Biochemist: The target is a lipoprotein from Acinetobacter, and the sequence shown may be only one domain of it.
Target sequence: MKFSEFKIFSFILAITLSCSSIYANETVKSLYSTKAFLNICVSSRGNPELINKQAKNMGFIQMPNEYAAHFLKDYNGHAWMISSSEGKFVIIQLDNGVCSFFINKGNSTEIQKNLESWLPPESTGLTYKKEVYKDKNLTTTNYIISKNGKALETWIYTSSSEKNASLVAVISHQMN
Starting binder: MSAEDFFTLEEIDEVQRQSLPREFMKRIVEILKREYGNDKEAIKRQLRERFGFKDVDEIYESVE

The two are predicted to dock like this:
Amino acid sequence: MKFSEFKIFSFILAITLSCSSIYANETVKSLYSTKAFLNICVSSRGNPELINKQAKNMGFIQMPNEYAAHFLKDYNGHAWMISSSEGKFVIIQLDNGVCSFFINKGNSTEIQKNLESWLPPESTGLTYKKEVYKDKNLTTTNYIISKNGKALETWIYTSSSEKNASLVAVISHQMN
Amino acid sequence: MSAEDFFTLEEIDEVQRQSLPREFMKRIVEILKREYGNDKEAIKRQLRERFGFKDVDEIYESVE
């Protein structure tokens, strides 16, 4: 297989970005969350310098340390935030290699469908497993992406079913 | 301009208990302990081989 995992994901991301302009404005807003996650977290492959660069390129600004602590929990890392017409978003990068994308606005089912359309097709030589866990009002979907039986990376999508929630979903990425 | 202007602290805390890979792995350890008991090498092998998680030793010890 000639393509690196980075090149494969970059190729898939580029193709979808080209197609997104065809849909209505409401669909474009729901696609933004997936596009941002893929462009900042997935394409950076756990590299903190690339995550920082991609976040800045998309207009995110670094969060003051005292506010970042709420997102970082017990980990060291950095957080970035943006508030725009598309909604309010936070990205965290943890020093253990996790990159998470916090989503304030959008339809969680539509966002998840868009995210799933980016899972690697079998023609790439990659496979994935999908496991769903529910706890009260939260649903967590774990996507384990593998090559030759070896897990390479994990995407975790956690969404809230609460109608008035200000945190609609979180998408996490980690290289295994 | 604070994190609370974006999300409530309760929402952040609740969702991150499931959305972070480490917290997800802790939940998997709880499930595997019900299945394999205290066979920690079998559990750790499942975590490494099936999920490819890092920090397996640390996470296993953190779940009581």
């Amino acid at each position: 297989m000639k393509f690196s995992e980075f090149k494969i994901f970059s190729f898939i991301l580029a193709i979808t970005l080209s197609c997104s302009s065809i849909y209505a404005n409401e669909t474009v807003k729901s696609l933004y969350s997936t596009k941002a996650f893929l462009n900042i977290c997935v394409s950076s492959r756990g590299n903190p310098e690339l995550i920082n660069k991609q976040a800045k390129n998309m207009g995110f600004i670094q969060m003051p340390n005292e506010y970042a602590a709420h997102f970082l929990k017990d980990y060291n890392g950095h957080a970035w935030m943006i508030s725009s017409s598309e909604g309010k978003f936070v990205i965290i990068q943890l020093d253990n290699g996790v990159c998470s994308f916090f989503i304030n606005k959008g339809n969680s089912t539509e966002i998840q469908k868009n995210l799933e359309s980016w899972l690697p097709p079998e023609s790439t030589g990659l496979t994935y497993k999908k496991e769903v866990y529910k706890d009260k009002n939260l649903t967590t979907t774990n996507y384990i992406i593998s090559k030759n039986g070896k897990a390479l990376e994990t995407w975790i999508y956690t969404s809230s079913s609460e109608k008035n929630a200000s945190l609609v979903a979180v998408i996490s990425h980690q290289m295994n | 301009m604070s994190a609370e202007d974006f999300f409530t602290l309760e929402e952040i805390d609740e969702v991150q208990r499931q959305s972070l890979p480490r917290e997800f792995m802790k939940r998997i350890v709880e499930i595997l302990k019900r299945e394999y008991g205290n066979d920690k090498e079998a559990i750790k092998r499942q975590l490494r081989e099936r999920f490819g998680f890092k920090d397996v030793d640390e996470i296993y010890e953190s779940v009581e």
Structures and outcomes are both computed here: each change in binding is a prediction model's own rating of the modelled interface, not a measurement. First, F6L + R50L. The binder's Phe6, in a loop, packs on the target's Met81, Ile82, Lys88, Phe89 and Val90, and Arg50, in the second helix, forms a salt bridge with the target's Glu131. Real talk, is F6L + R50L bad news for binding?

Structural biologist: Yes, predicted binding suffers, and the start remains the running best. The model finds no placement it trusts, so there are no new contacts to read. Leucine is smaller than phenylalanine and not aromatic, and at position 50 it can't pair with Glu131. Either loss may contribute, and the variant doesn't separate them.

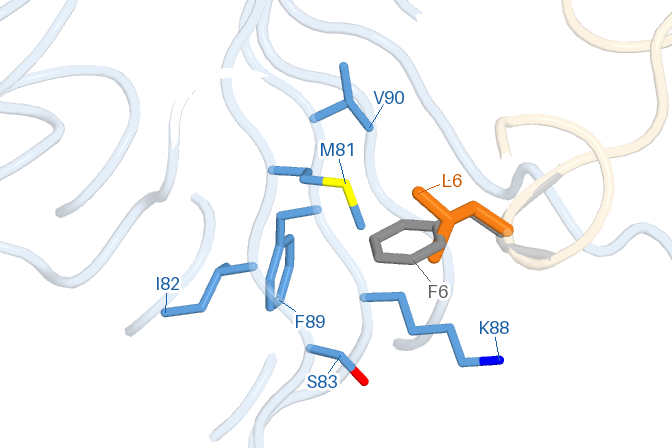
Close-up of F6L, with the old side chain in gray, the new one in orange and the target's residues, including Met81, Lys88 and Phe89, in blue. Here and below, any dashes link polar atoms that lie close in one sampled model; a bond that most other predictions lack is treated as absent in the text.

Biochemist: Next, A3V + Q18H. The binder's Ala3, in the leading loop, touches the target's His70 and Phe71. Gln18, on the first helix, hydrogen-bonds to the target's Asp135 and Thr140 and packs on Leu138. Would these changes make the binder better?

Structural biologist: Probably, yes: predicted binding improves, and both changes carry forward. Val3 keeps its two contacts and adds the target's Tyr67. His18 keeps the hydrogen bond to Asp135, gives up the one to Thr140, and packs on both Asp135 and Leu138. The likely reason is size, since each new side chain covers more of the target, though the two effects can't be told apart.

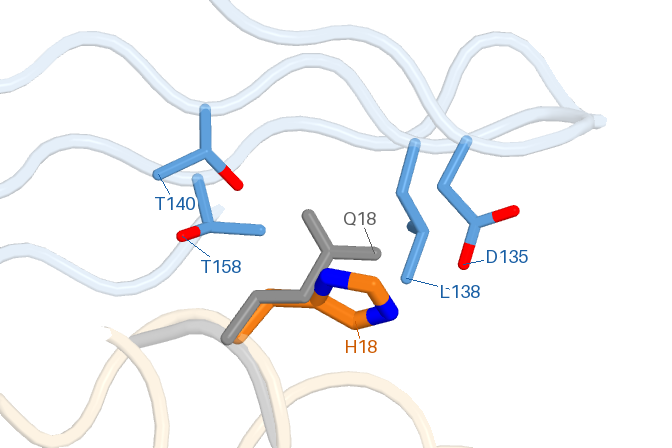
Close-up of Q18H beside the target's Asp135, Leu138, Thr140 and Thr158.

Biochemist: Now F6D + D13F + P21E. Phe6 still packs on the patch from Met81 to Val90. The binder's Asp13 forms a salt bridge with the target's Lys73, and Pro21 packs on Val98, Ile156 and Gln174; both sit on the first helix. Does this variant show enhanced affinity over the running best?

Structural biologist: No, it is sharply diminished in the prediction, and the running best stands. The model can't settle on a pose. One plausible cause is that Asp6 puts a charge where an aromatic ring had met a largely apolar patch. Phe13 also gives up the charge pairing with Lys73, so the blame can't be assigned to one change.

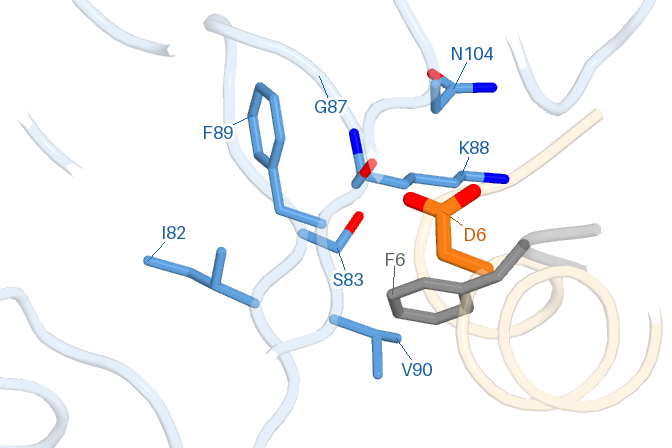
Close-up of F6D, the variant laid onto the earlier design's pose, near the target's Ile82, Lys88, Phe89 and Asn104.

Biochemist: Then Q16E + S62V. On the first helix, the binder's Gln16 hydrogen-bonds through its side chain to the backbone of the target's Phe71, and packs on Phe71, Lys73 and Phe102. Ser62, on the third helix, has no steady contact. With respect to the target, does this variant bind more tightly than the running best?

Structural biologist: Yes, it is predicted to bind more tightly, and both changes are kept. Glu16 still packs on Phe71 and Phe102 and now forms a salt bridge with Lys73. Val62 touches nothing steadily. Opposite charges meeting at Lys73 probably help, although the variant doesn't test Q16E alone.

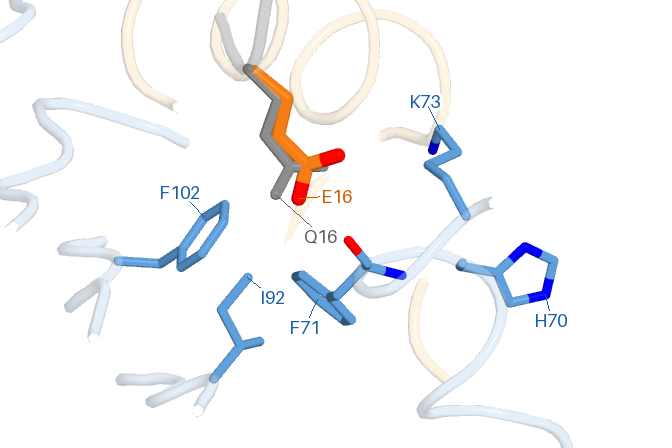
Close-up of Q16E with the target's His70, Phe71, Lys73, Ile92 and Phe102.

Biochemist: F6Y + I28D + F51Y. Phe6 has the same packing as before. The binder's Ile28, on the first helix, packs on the target's Tyr133. So does Phe51, on the second helix, whose backbone also hydrogen-bonds to the target's Asn142. How does this variant bind compared with the running best?

Structural biologist: Much more weakly, by prediction, so none of the three is kept. No reliable pose emerges. The hydroxyl that tyrosine adds at position 6 may sit poorly against apolar neighbors, but three changes came together and the model doesn't say which one matters.

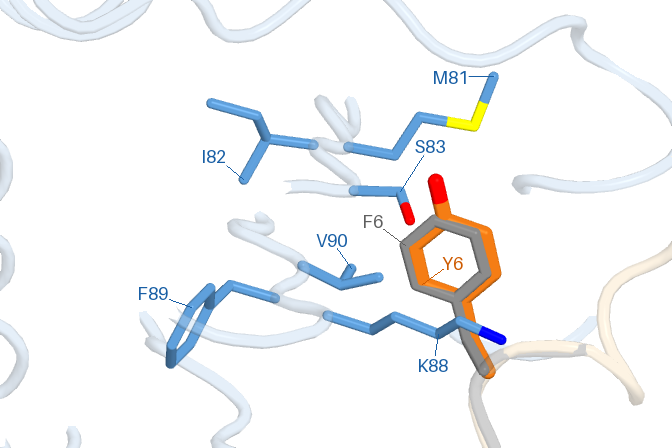
Close-up of F6Y at the target's Met81, Ile82, Ser83, Lys88, Phe89 and Val90.

Biochemist: T8S + E23I. The binder's Thr8, in the loop, only grazes the target's Ser166, while Glu23, on the first helix, hydrogen-bonds to the target's Tyr75. Real talk, is this pair bad news for binding?

Structural biologist: Yes, predicted binding drops severely, and the running best is unchanged. The modelled complex has no dependable arrangement. Isoleucine can't replace glutamate's side-chain hydrogen bond, but the contacts at these two sites are too modest to explain so large a loss.

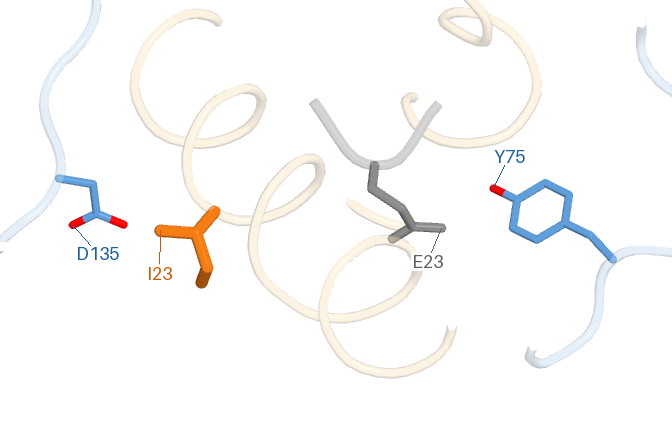
Close-up of E23I, the variant laid onto the earlier design's pose, near the target's Tyr75 and Asp135.

Biochemist: E14R + I28D + K54E. The binder's Glu14, on the first helix, packs on the target's Leu138 but lies near Asp135, a like charge. Ile28 packs on the target's Tyr133, and Lys54, in a loop, packs on Asn176. Would these changes make the binder better?

Structural biologist: Probably, yes; the variant is predicted to be better, and all three carry forward. The pose shifts. Arg14's side chain hydrogen-bonds to the backbone of Asp135 and to Asn137, and still packs on Leu138. Glu54 forms a salt bridge with the target's Lys136, and its backbone hydrogen-bonds to Asp135. Asp28 has no steady contact. Better-matched charges at 14 and 54 are the likely gain, with their shares unknown.

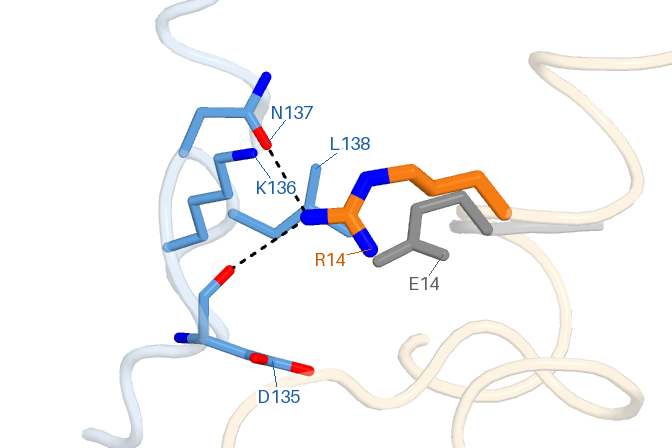
Close-up of E14R with the target's Asp135, Lys136, Asn137 and Leu138.

Biochemist: E16W + R17K + R27S, all on the first helix. In the shifted pose the binder's Glu16 packs on the target's Phe102. Arg17 and Arg27 both form salt bridges with the target's Asp74, and Arg27 also packs on and hydrogen-bonds to Tyr75. Does this variant show enhanced affinity over the running best?

Structural biologist: No, it is diminished in the prediction, and the running best stays. Trp16 gains plenty: it packs on Phe71, Tyr75, Ile92, Leu94 and Phe102 and hydrogen-bonds to Ser100. Lys17 and Ser27, however, merely brush Tyr75. The new packing may not repay the lost charge pairing with Asp74.

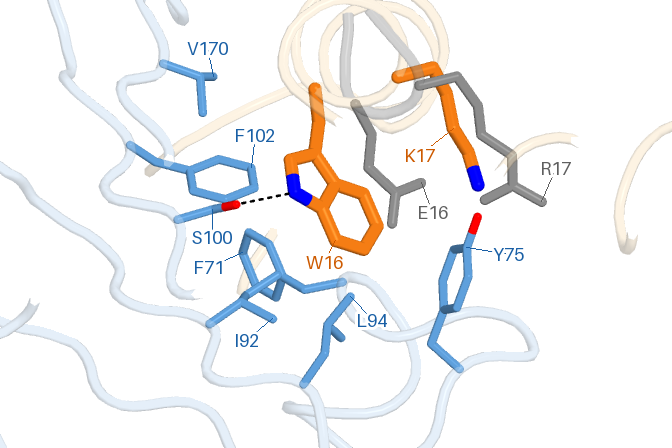
Close-up of E16W and R17K near the target's Phe71, Tyr75, Leu94, Ser100 and Phe102.

Biochemist: H18Q + E54K. The binder's His18 packs on the target's Asp135 and Leu138, with a side-chain hydrogen bond to Asp135 and a backbone one to Thr158. Glu54 has its salt bridge with Lys136 and its backbone bond to Asp135. With respect to the target, does this variant bind more tightly than the running best?

Structural biologist: No, binding is predicted to be weaker, and neither change is kept. The pose moves again. Gln18 packs only on Leu138, and Lys54 lands against Asp74 and Tyr75. Lysine can't form a salt bridge with the target's Lys136, which probably costs something, as may the thinner contact at 18.

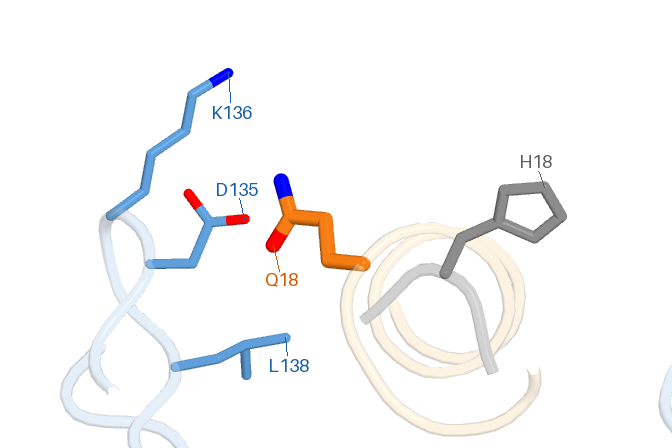
Close-up of H18Q, the old binder laid onto the new pose, with the target's Asp135, Lys136 and Leu138.

Biochemist: F6W + E23I + R27G. Phe6 now also touches the target's Ser83, and its backbone hydrogen-bonds to Asn104. Glu23 hydrogen-bonds to the target's Gln174, and Arg27 still holds Asp74 and Tyr75. How does this variant bind compared with the running best?

Structural biologist: About as the running best does, by prediction, so these changes aren't carried forward. Trp6 keeps the backbone bond and all the packing except that on Phe89. Ile23 packs on Tyr75 and Val98, while Gly27 hardly meets Asp74. Tryptophan is also large and aromatic, which may be why position 6 tolerates it; gains and losses elsewhere could be cancelling out.

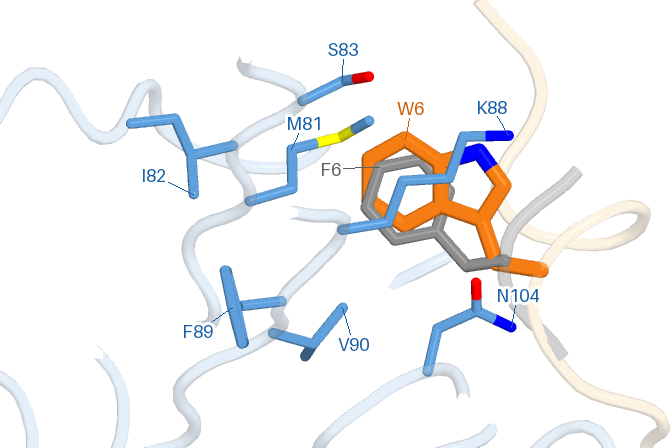
Close-up of F6W among the target's Met81, Ile82, Ser83, Lys88, Phe89, Val90 and Asn104.

Biochemist: P21V + E58S. The binder's Pro21, within the first helix, packs on the target's Val98, Ile156 and Gln174. Glu58, on the third helix, has no steady contact. Real talk, is this bad news for binding?

Structural biologist: No, good news: predicted binding rises, and both changes are kept. Neither new residue holds a steady contact. Elsewhere, the binder's His18 gains packing on Tyr133 and a hydrogen bond to Thr140 but loses the one to Asp135, and Arg17 loses its salt bridge with Asp74. The contacts don't explain the gain. Proline generally fits poorly inside a helix, so its removal may help.

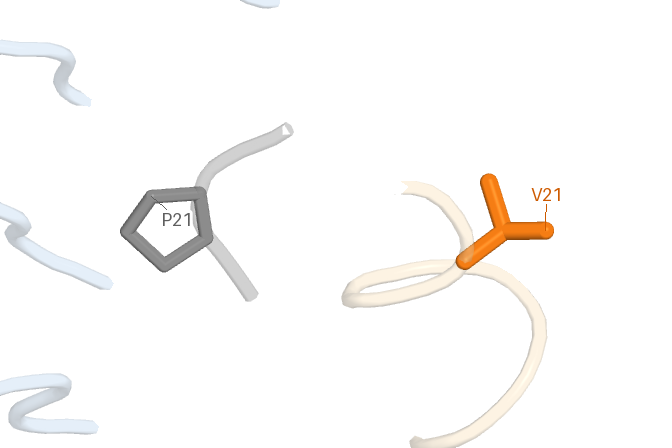
Close-up of P21V, the old binder laid onto the new pose, with no target residue close enough to be drawn.

Biochemist: D13L + E23L, both on the first helix. The binder's Asp13 has its salt bridge with the target's Lys73. Glu23 packs on and hydrogen-bonds to Gln174, and its backbone bonds to Tyr75. Would these changes make the binder better?

Structural biologist: Probably not; it looks far worse in the prediction, and the running best stands. Leu13 scarcely meets Lys73, and Leu23 packs on Tyr75 but loses Gln174. An uncharged side chain can't pair with Lys73, which is a likely part of the loss, though E23L may share in it.

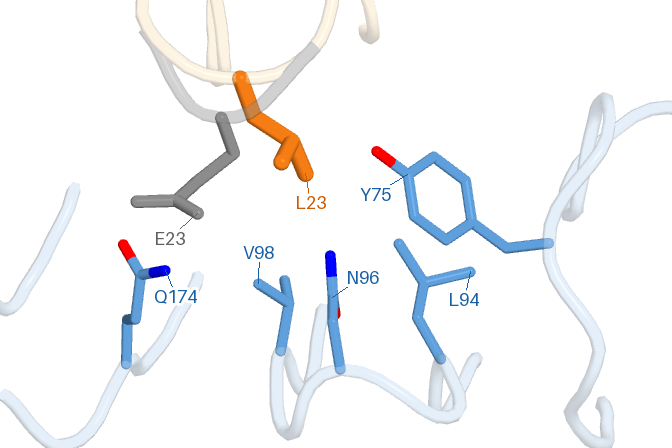
Close-up of E23L with the target's Tyr75, Leu94, Asn96, Val98 and Gln174.

Biochemist: F6K + E16R + S19A. Phe6 keeps its broad packing and its backbone bond to Asn104. The binder's Glu16 packs on the target's Phe71 and Phe102, and Ser19, also on the first helix, packs on and hydrogen-bonds to Thr158. Does this variant show enhanced affinity over the running best?

Structural biologist: No, it is greatly diminished by prediction, and nothing is kept. The model offers no pose worth reading. Lys6 would bring a positive charge to a patch that contains the target's own Lys88, a probable penalty, but the three changes can't be untangled.

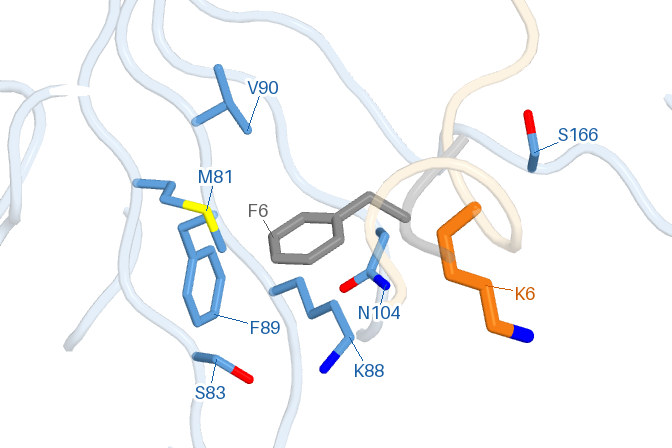
Close-up of F6K near the target's Met81, Lys88, Phe89, Val90 and Asn104.

Biochemist: F6Y + R22Q. Phe6 is as before, and the binder's Arg22, on the first helix, forms a salt bridge with the target's Glu131. With respect to the target, does this variant bind more tightly than the running best?

Structural biologist: No, the predicted binding is weaker, and the running best holds. Tyr6 loses only Ser83 and keeps its backbone bond to Asn104. Gln22 has no steady contact. Being uncharged, glutamine can't form the salt bridge with Glu131, which may account for much of the drop.

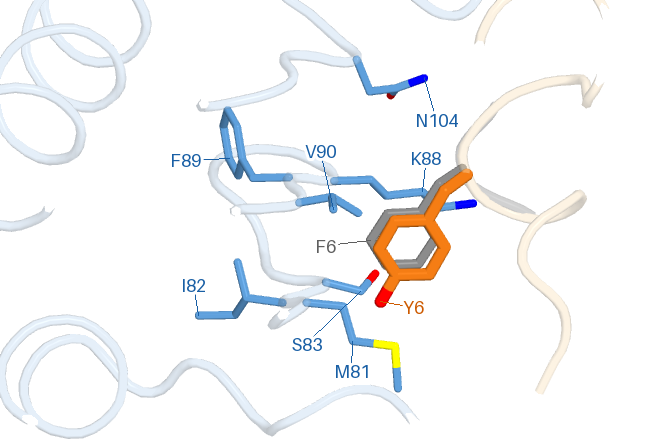
Close-up of F6Y with the target's Met81, Ile82, Ser83, Lys88, Phe89, Val90 and Asn104.

Biochemist: F6Y + F24Q. Phe6 is again in its usual place, and the binder's Phe24, on the first helix, packs on the target's Tyr75. How does this variant bind compared with the running best?

Structural biologist: Far more weakly, by prediction, so it is set aside. Tyr6 keeps most of its packing but loses Ser83 and the backbone bond to Asn104. Gln24 makes no steady contact, and the binder's Ser19 lets go of Thr158. Swapping an aromatic ring for a polar chain beside Tyr75 is a likely cost, alongside whatever F6Y contributes.

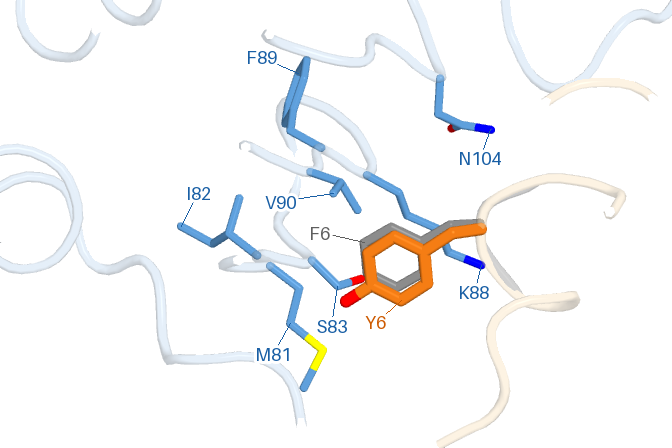
Close-up of F6Y near the target's Met81, Ser83, Lys88, Phe89 and Asn104.

Biochemist: R22K + E23I, neighbors on the first helix. The binder's Arg22 pairs with the target's Glu131. Glu23 packs on and hydrogen-bonds to Gln174, with its backbone bonded to Tyr75. Real talk, is this bad news for binding?

Structural biologist: No, good news: predicted binding rises, and both changes carry forward. Lys22 keeps the salt bridge with Glu131. Ile23 packs on Val98 and Gln174, and the backbones of the binder's His18 and Ser19 now hydrogen-bond to Tyr133. Keeping the positive charge while adding an apolar contact with Val98 is a plausible reason.

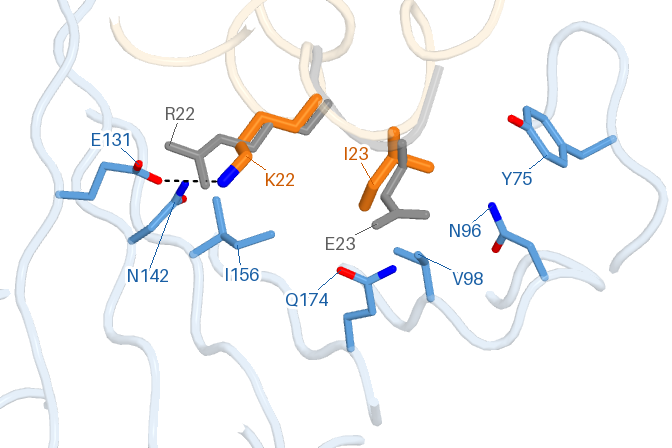
Close-up of E23I and R22K with the target's Tyr75, Val98, Glu131, Ile156 and Gln174.

Biochemist: F6Q + T8K, both in the loop. Phe6 has its full set of contacts, and Thr8 just skims the target's Ser166. Would these changes make the binder better?

Structural biologist: Probably not; it looks far worse in the prediction, and the running best stays. Gln6 packs only on Lys88, though its backbone still bonds to Asn104. Lys8's backbone hydrogen-bonds to Ser166, and the binder's Val3 leaves Tyr67 and Phe71 for Met81. Polar glutamine is likely a poor substitute for an aromatic ring here, with T8K's share unknown.

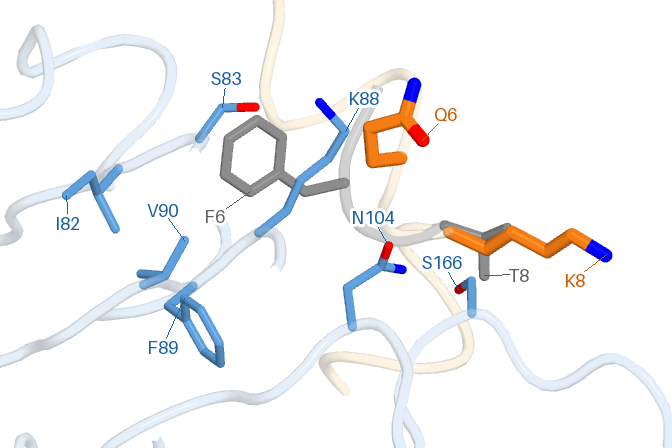
Close-up of F6Q and T8K near the target's Ile82, Lys88, Phe89, Asn104 and Ser166.

Biochemist: D13N + E16D, on the first helix. The binder's Asp13 forms its salt bridge with the target's Lys73, and Glu16 packs on Phe71 and Phe102. Does this variant show enhanced affinity over the running best?

Structural biologist: No, it is strongly diminished by prediction, and neither change is kept. Asn13 still hydrogen-bonds to Lys73 but has no charge to pair with it. Asp16, one carbon shorter, hardly reaches Phe71, Lys73 or Phe102. Both losses probably count, in unknown proportion.

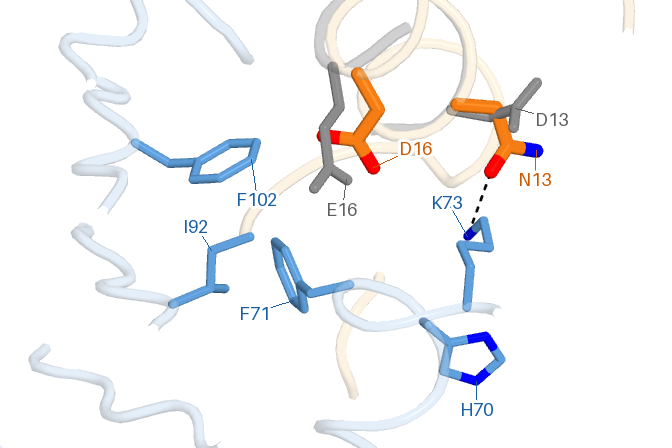
Close-up of E16D and D13N with the target's His70, Phe71, Lys73, Ile92 and Phe102.

Biochemist: Which design finishes as the best?

Structural biologist: The variant that added R22K + E23I. It also carries A3V, Q18H, Q16E, S62V, E14R, I28D, K54E, P21V and E58S, and it is predicted to bind far better than the start.
Final binder: MSVEDFFTLEEIDRVERHSLVKIFMKRDVEILKREYGNDKEAIKRQLRERFGFEDVDSIYEVVE

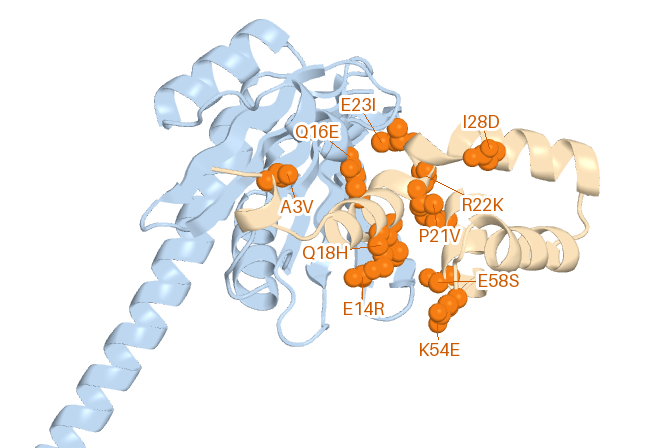
The whole final complex, target in pale blue and binder in pale orange, with the side chains that differ from the start as orange spheres.

Biochemist: So what does this target want from a binder?

Structural biologist: The predictions favor a large aromatic at position 6, against the target's Met81, Ile82, Lys88, Phe89 and Val90. Phenylalanine is in the best design and tryptophan came out level. Every variant with leucine, tyrosine, aspartate, lysine or glutamine there fared worse, always with other changes alongside. Phe7 fills a neighboring apolar site around Phe71, Val90 and Phe102, but was never varied.

On the first helix, charge matters. Keep aspartate at 13 for Lys73: all three variants that replaced it did far worse, though never by that change alone. Glutamate looks best at 16, where tryptophan, arginine and aspartate all came in losing combinations. Position 22 wants a positive charge facing Glu131, and either arginine or lysine supplies it. Histidine at 18 and glutamate at 54, near Asp135 and Lys136, are favored over glutamine and lysine, which were tested there only as a pair.

Further along that helix, an aromatic at 24 suits Tyr75. Isoleucine at 23 can pack on Val98, but its results ranged from far worse to better depending on its companions, so treat it as conditional. Avoid polar or charged side chains in the apolar patch at 6, and avoid placing like charges opposite Lys73, Lys136 or Glu131.